# A helical minibinder for a DUF4760 protein

The starting design was a 90-residue minibinder that laid its first and third helices against a largely helical surface of its target, a DUF4760 domain-containing protein from Acidobacteriaceae. All structures and binding effects described here were predicted by computation, not measured in experiments.

Target sequence: MKEVTTLAIQQAELIIRLYELRREPVMRLARTYVGGEFLPGSIDDLLATMGDPVHSAYVLQVFGYWDMVAAMVFQGALEENLVYACCSEMYFQFAKIKPYIAEFRTRNCLPELFANLEQLTEASAPGAARLQQMQNYIQVCQSAARQKKIK

Starting design: GADFAEYQRPALRFLDNAEAAIEELGPDDPGVLRRFRRLRRRIVRRLREVARSPDPEDDIPWDILDYELDGLFFFIFSALFQPAARRRRR

In silico complex, binder last:
């Protein structure tokens, strides 16, 4: 039996505030775009998205948010198990860029871009397994979209 | 207006992607796809109702739409993304 501590309450409050933040109007369009239309199938797809001023802003907004959450874990403000339990969307979004992010960093001279996010989503065996399952989902979605790209 | 169309298009794409993934990766339980299609139909109906409103800016139920899409993501997660030990039951 574990006593409720001030730190545990503060982490719960932070998780709730993080959920409120991704529900705010300014996040809504970016989060929906990333959730439904952002599915790069190659480094060239990622480069094209990040060269578009509107879509790149949505991607940076969403992925910057999750990178901030990951930074909070590494700074000791959130426990990794709590983020794993409450923030599965983080793994889903990172799975979309994992195959391309290292090359993207090199080509654009951005060596730290989303590095906290990458490190956190790969930090544990359960997290890495979740990430792999979400990559499989994304590959199916990419295949289905390719077959219907004219519609 | 323009904000709703920019919300609706990717929301509909998310639904199409999820259906394709459940058809390909989903468990052998036929009720999973049936439940997904019921949730999708509810969301699509709500998006359609907003789109035909005379003043969509005043009538957009953003919180309801966000909750329904979040709930659908949770459903997909529960149906497709299980612990590794359970997924090796083949």
């Amino acid at each position: 039996m574990k006593e409720v501590t001030t730190l545990a309450i503060q982490q719960a409050e932070l998780i709730i505030r993080l959920y409120e933040l991704r529900r705010e109007p300014v996040m809504r369009l970016a989060r929906t775009y990333v959730g439904g239309e952002f599915l790069p199938g190659s480094i060239d797809d990622l480069l094209a998205t990040m060269g578009d001023p509107v879509h790149s802003a949505y991607v940076l907004q969403v992925f910057g948010y999750w990178d901030m959450v990951a930074a909070m874990v590494f700074q000791g403000a959130l426990e990794e198990n709590l983020v794993y339990a409450c923030c599965s969307e983080m793994y889903f979004q990172f799975a979309k860029i994992k195959p391309y992010i290292a090359e993207f960093r090199t080509r654009n001279c951005l060596p730290e871009l989303f590095a906290n996010l990458e490190q956190l989503t790969e930090a544990s065996a359960p997290g890495a397994a979740r990430l792999q399952q979400m990559q499989n989902y994304i590959q199916v979605c990419q295949s289905a979209a390719r077959q219907k790209k004219i519609k | 207006g323009a904000d709703f169309a920019e919300y609706q298009r990717p929301a509909l794409r998310f639904l199409d992607n999820a259906e394709a993934a459940i058809e390909e990766l989903g468990p052998d339980d036929p009720g999973v796809l049936r439940r997904f299609r019921r949730l999708r139909r509810r969301i699509v109906r709500r998006l359609r109702e907003v789109a035909r409103s005379p003043d969509p800016e005043d009538d957009i139920p953003w919180d309801i739409l966000d909750y329904e899409l979040d709930g659908l993501f949770f459903f997909i997660f529960s149906a497709l993304f299980q612990p590794a030990a359970r997924r090796r039951r083949r």

Binder helix 1 ran from target Leu29 and Tyr58, past Gly36 and Glu37, to Tyr137 and Val140. Helix 3 presented aspartates to target Arg23, Arg28 and Arg31, then hydrophobic side chains to target Phe92, Met134 and Tyr137. Each round was built on the current lead, initially this design, and compared with it.

## The two ends of the interface

Round 1 made the swap Glu6→Val, early in helix 1, and the predicted effect was strongly negative. The glutamate had rested against target Leu29 and Tyr58 and hydrogen-bonded to the tyrosine. Valine, shorter and unable to form that bond, kept no stable contact. The polar link appeared to matter in this version of the binder.

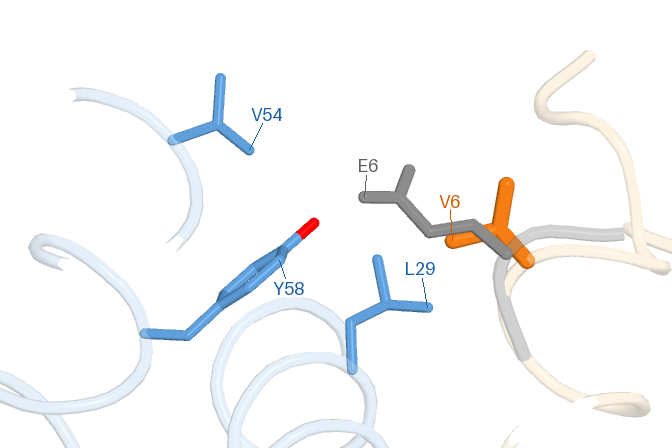
Glu6→Val beside target Leu29, Val54 and Tyr58, with the old side chain in gray, the new one in orange and target residues in blue. In every panel, a dashed line is a polar contact in that particular model; the description keeps to bonds found in a majority of the models.

Phe81→His, at the end of helix 3, was predicted in round 2 to impair binding severely. Phenylalanine had lain against target Gln133, Met134 and Tyr137. Histidine hydrogen-bonded to Gln133 but let go of the other residues, suggesting that a polar bond was poor compensation for hydrophobic packing here.

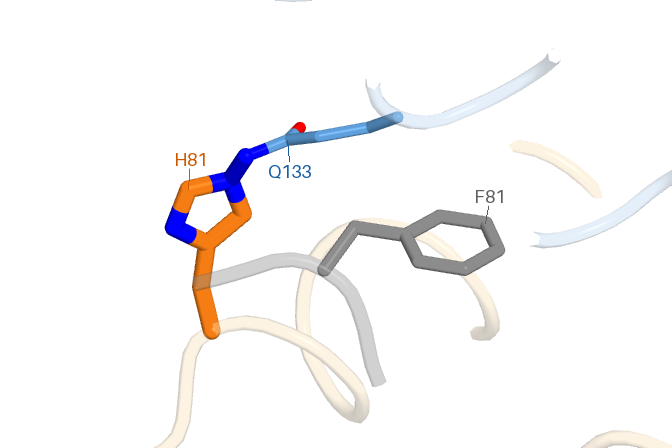
Phe81→His beside target Gln133, with the old binder laid onto the new pose.

Round 3 combined Glu6→Asp + Ala18→Pro in helix 1, with a strongly negative predicted effect. The variant could not be placed reliably on the target. Aspartate shortened the side chain that had reached target Tyr58, while proline, which tends to break helices, replaced an alanine that grazed target Tyr137. Either could have been responsible.

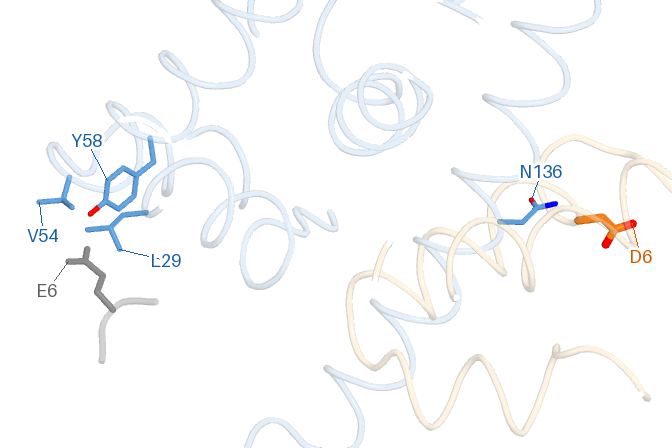
Glu6→Asp with target Leu29, Val54 and Tyr58, the variant laid onto the earlier design's pose.

In round 4, Ala21→Gly, late in helix 1, was predicted to impair binding greatly. Alanine's methyl group had sat against target Tyr137, whereas glycine only brushed Val140, Cys141 and Ala144. Binder Asn17 also lost its contact with target Cys141, so this stretch of helix may have become less well seated.

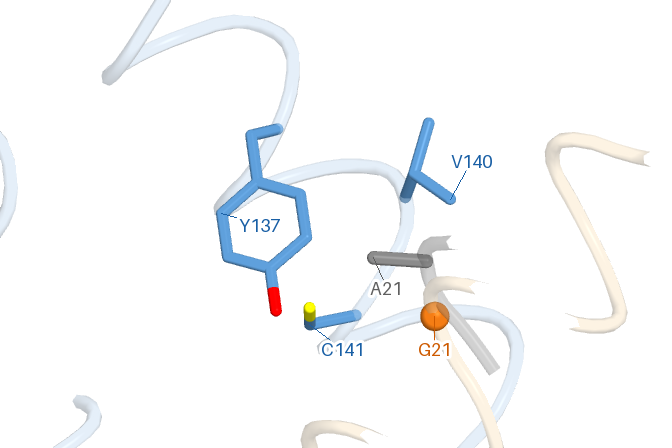
Ala21→Gly near target Tyr137, Val140 and Cys141.

Round 5 changed both ends of helix 1 with Tyr7→Phe + Glu24→Asp, and the predicted effect was sharply negative. Binder Tyr7 had contacted target Arg28 and Thr32, and binder Glu24 had met target Val140. Although the swaps removed only a hydroxyl and a methylene, no dependable binding arrangement emerged, and their effects could not be separated.

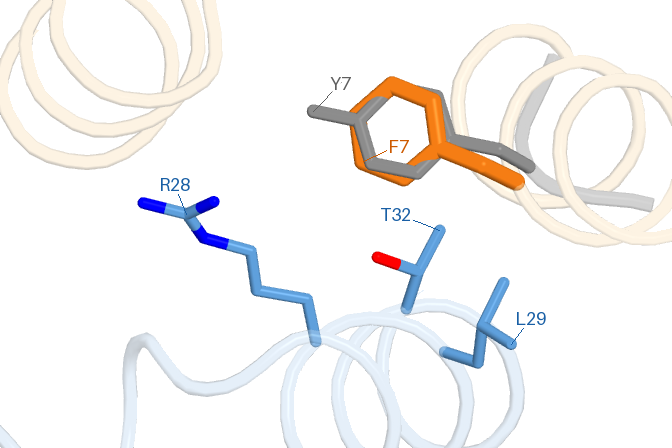
Tyr7→Phe beside target Arg28, Leu29 and Thr32.

Asp3→Met + Tyr67→Arg, in helices 1 and 3 respectively, was predicted to impair binding in round 6. Methionine settled against target Leu29, which the aspartate had hardly reached. The new arginine lost the tyrosine's packing against target Arg23, and binder Asp63 lost its salt bridge to the same residue. A positive charge near the target's arginines was a plausible cause, but it was not tested alone.

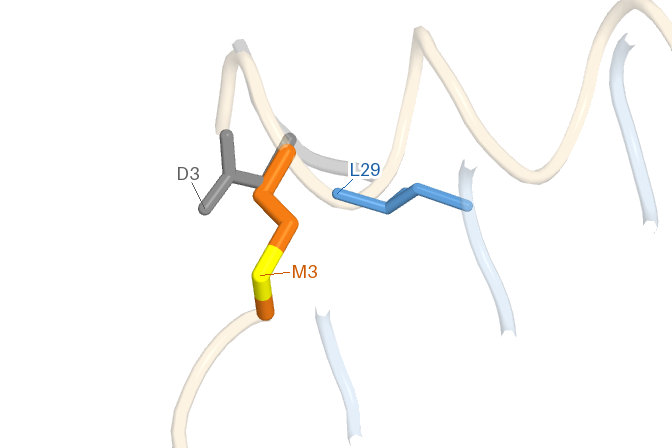
Asp3→Met next to target Leu29.

For Tyr7→Met in round 7, the predicted effect was strongly negative. Methionine kept the contact with target Thr32 but leaned on Leu29 instead of Arg28. Several contacts shifted elsewhere, including the loss of binder Glu6's packing against target Tyr58. A flexible chain may have been a poor substitute for a flat ring beside the arginine.

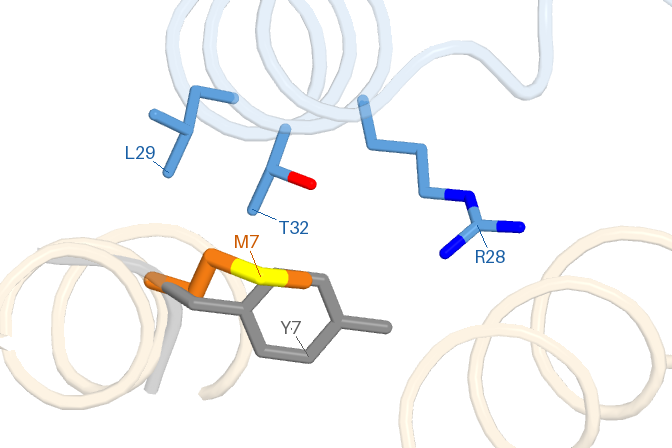
Tyr7→Met with target Arg28, Leu29 and Thr32.

## The central surface and its flanks

Round 8 paired Pro10→Ile + Gln82→Leu, in helix 1 and the loop after helix 3, and was predicted to impair binding severely. Proline had fitted against target Thr32, Tyr33, Gly36 and Glu37, while the glutamine only skimmed target Gln133. The variant had no trustworthy placement. Branched isoleucine might have crowded the close-fitting site, although the leucine could also have contributed.

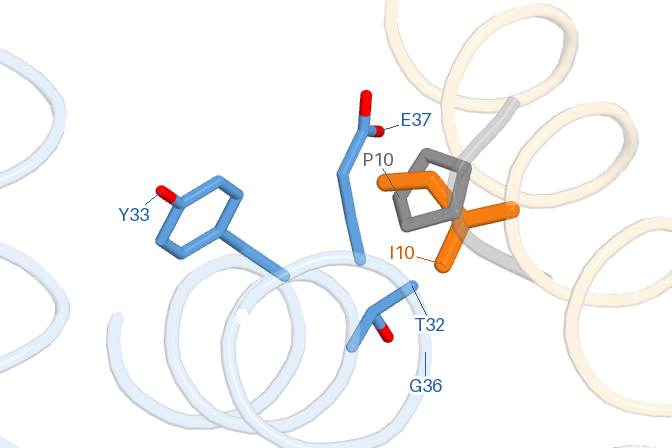
Pro10→Ile facing target Thr32, Tyr33, Gly36 and Glu37.

In round 9, Trp62→Val + Phe81→His altered both ends of helix 3, with a large negative predicted effect. The swaps removed the tryptophan ring from target Arg28 and the phenyl ring from target Gln133, Met134 and Tyr137, leaving the binder's position uncertain. Because the histidine had been damaging alone, this said little about the valine.

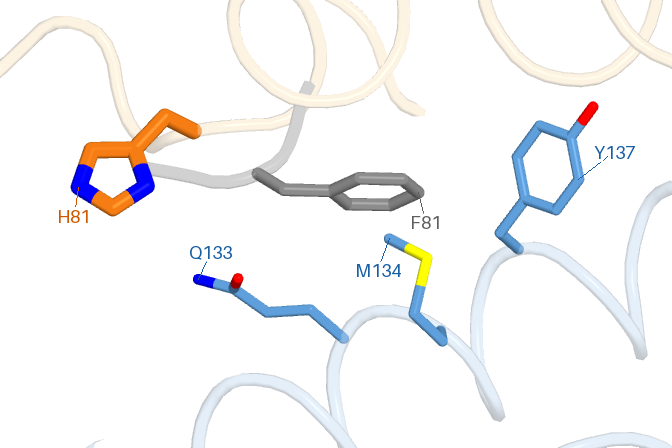
Phe81→His near target Gln133, Met134 and Tyr137.

Asp70→Tyr, midway along helix 3, was predicted in round 10 to impair binding greatly. Despite lying near the like-charged target Glu89, aspartate had formed salt bridges with target Arg23 and Arg31 and a hydrogen bond with Tyr19. The bulky, neutral tyrosine only grazed Arg31. Losing the charge pairing was the likeliest explanation.

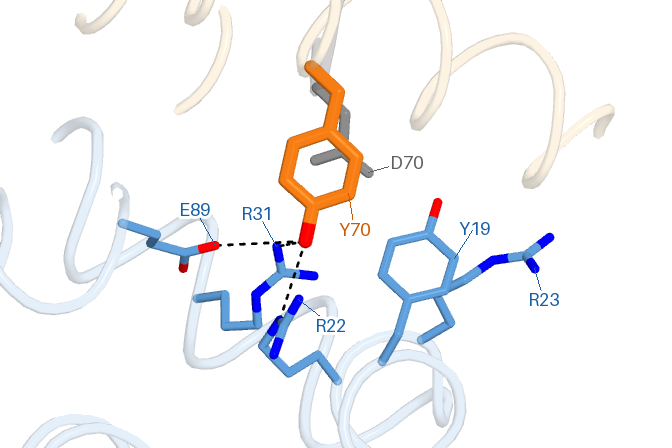
Asp70→Tyr among target Tyr19, Arg22, Arg23, Arg31 and Glu89.

Round 11 tested Ala18→Val in helix 1, and the predicted effect was strongly negative. Alanine had made only glancing contact with target Tyr137, yet with valine no reliable complex was found. The contacts did not explain this. Valine, like the proline of round 3, is larger than alanine and less suited to a helix, so the binder's own structure may have suffered.

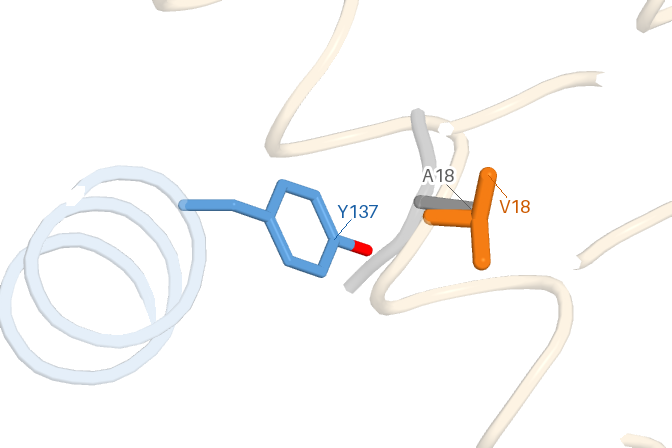
Ala18→Val beside target Tyr137.

Round 12 tested Pro10→Gly, and the predicted effect was positive. Where proline had pressed against target Thr32, Tyr33, Gly36 and Glu37, glycine made only light contact. Binder Phe14 gained packing against target Gly35, while binder Glu6 lost its packing against target Tyr58. Removing the side chain may have let helix 1 settle more comfortably, consistent with possible crowding by isoleucine in round 8. This variant became the current lead.

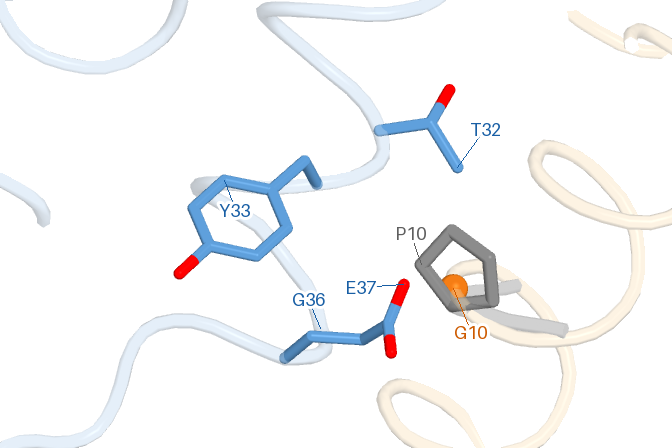
Pro10→Gly facing target Thr32, Tyr33, Gly36 and Glu37.

## Around target Ser88 and the C-terminal stretch

Phe77→Trp, in helix 3, left predicted binding essentially unchanged in round 13. Tryptophan retained the contacts with target Arg130 and Met134 but not with Ser88. The site seemed to accept a larger aromatic ring without benefiting from it, and the current lead kept phenylalanine.

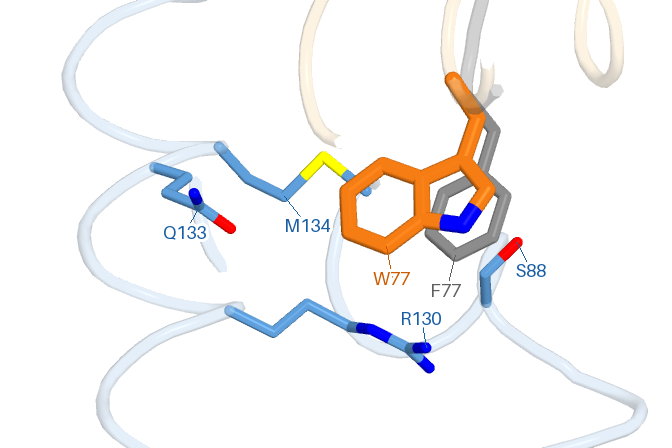
Phe77→Trp among target Ser88, Arg130, Gln133 and Met134.

Round 14 introduced Asn17→Val + Phe74→Glu, in helices 1 and 3, and was predicted to improve binding. Valine gave up asparagine's hydrogen bond to the backbone of target Gly36, kept the contact with Cys141 and added hydrophobic packing against Ile150. Glutamate hydrogen-bonded to target Ser88, where phenylalanine had found no consistent partner.

Elsewhere, binder Asp16 lost a salt bridge to target Lys148, and binder Asp70 lost its hydrogen bond to target Tyr19. Each new side chain plausibly suited its surroundings better, but neither could be credited alone. Both joined Gly10 in the current lead.

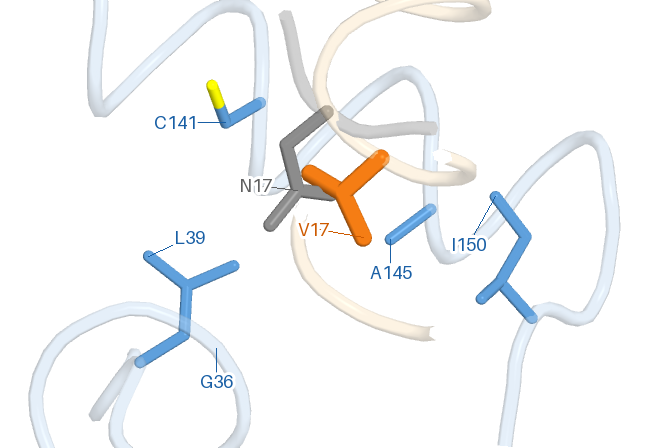
Asn17→Val with target Gly36, Leu39, Cys141, Ala145 and Ile150.

## The rim of the interface

In round 15, Ala21→Gly + Trp62→Leu had a roughly neutral predicted effect and was not kept. Leucine preserved the contact with target Arg28, while glycine reduced alanine's packing against target Tyr137 and Cys141 to a light touch. Binder Phe14 and Ala20 gained contacts with target Phe92 and Lys148, respectively, and a backbone hydrogen bond linked binder Ala18 to target Tyr137. These gains may have offset the cost seen in round 4, whether they arose from the leucine or from the altered lead.

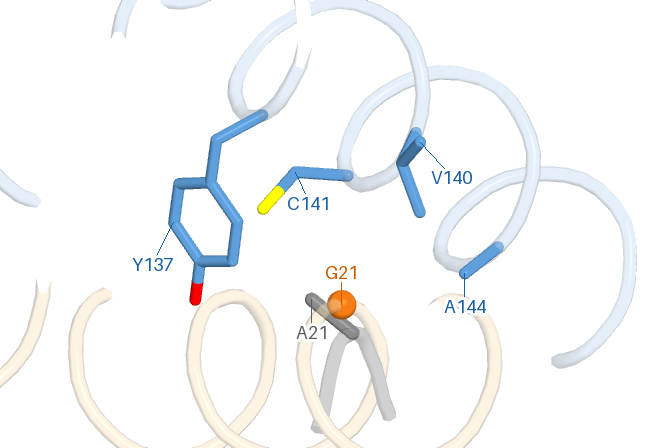
Ala21→Gly near target Tyr137, Val140, Cys141 and Ala144.

Round 16 applied Glu6→Val to the current lead, and predicted binding hardly changed. The hydrogen bond to target Tyr58 disappeared, and valine only skimmed target Leu29, Thr32, Glu37 and Tyr58. The contrast with round 1 suggested that the intervening swaps had made the binder less dependent on this bond. Glutamate stayed.

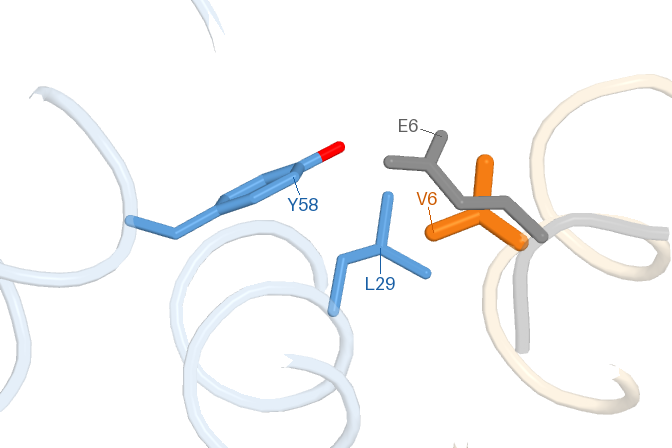
Glu6→Val beside target Leu29 and Tyr58.

For Ala20→Arg + Asp59→Glu, in helix 1 and the loop before helix 3, the predicted effect in round 17 was negative. Arginine kept alanine's contact with target Ala144, hydrogen-bonded to its backbone and reached Lys148. Neither acidic side chain at binder position 59 engaged the target consistently. The added contacts did not account for the decline, though placing arginine beside a lysine may have carried an electrostatic cost. Neither swap was kept.

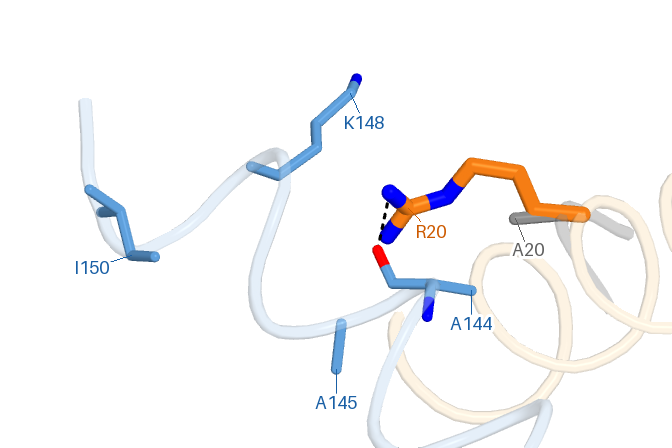
Ala20→Arg near target Ala144, Ala145, Lys148 and Ile150.

## The interface as a whole

The best design was the lead from round 14, carrying Pro10→Gly + Asn17→Val + Phe74→Glu. It was predicted to bind better than the starting design, and its interface was modelled with confidence.

Final design: GADFAEYQRGALRFLDVAEAAIEELGPDDPGVLRRFRRLRRRIVRRLREVARSPDPEDDIPWDILDYELDGLFEFIFSALFQPAARRRRR

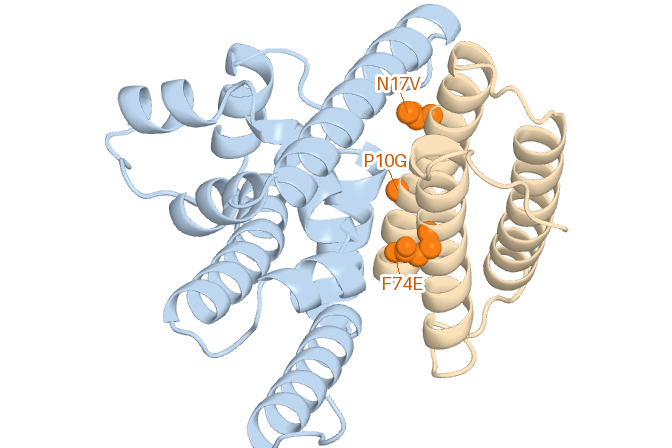
The whole final complex, with the target in pale blue, the binder in pale orange and the side chains that differ from the start as orange spheres.

On binder helix 3, the predictions favored acidic residues facing the target's arginines, followed by a hydrophobic face. The clearest cases were binder Asp70, paired with target Arg23 and Arg31, and binder Phe81, against target Met134 and Tyr137. Binder position 77 accepted phenylalanine or tryptophan. Binder Asp66, Phe73, Ile76 and Leu80 also contributed contacts but were never varied.

On binder helix 1, the predictions favored tyrosine at position 7, glycine at 10 and alanine at 18. Valine at 17, against target Cys141 and Ile150, was favored jointly with glutamate at 74, bonded to target Ser88. Binder Glu6 and Ala21 were the safer choices, although their importance varied with the rest of the sequence.

The predictions argued against tyrosine at binder position 70, histidine at 81, methionine at 7 and valine at 18. With less certainty, because they appeared only in paired swaps, they also argued against a bulky side chain at 10 and against arginine at 20 or 67, near the target's own positive charges.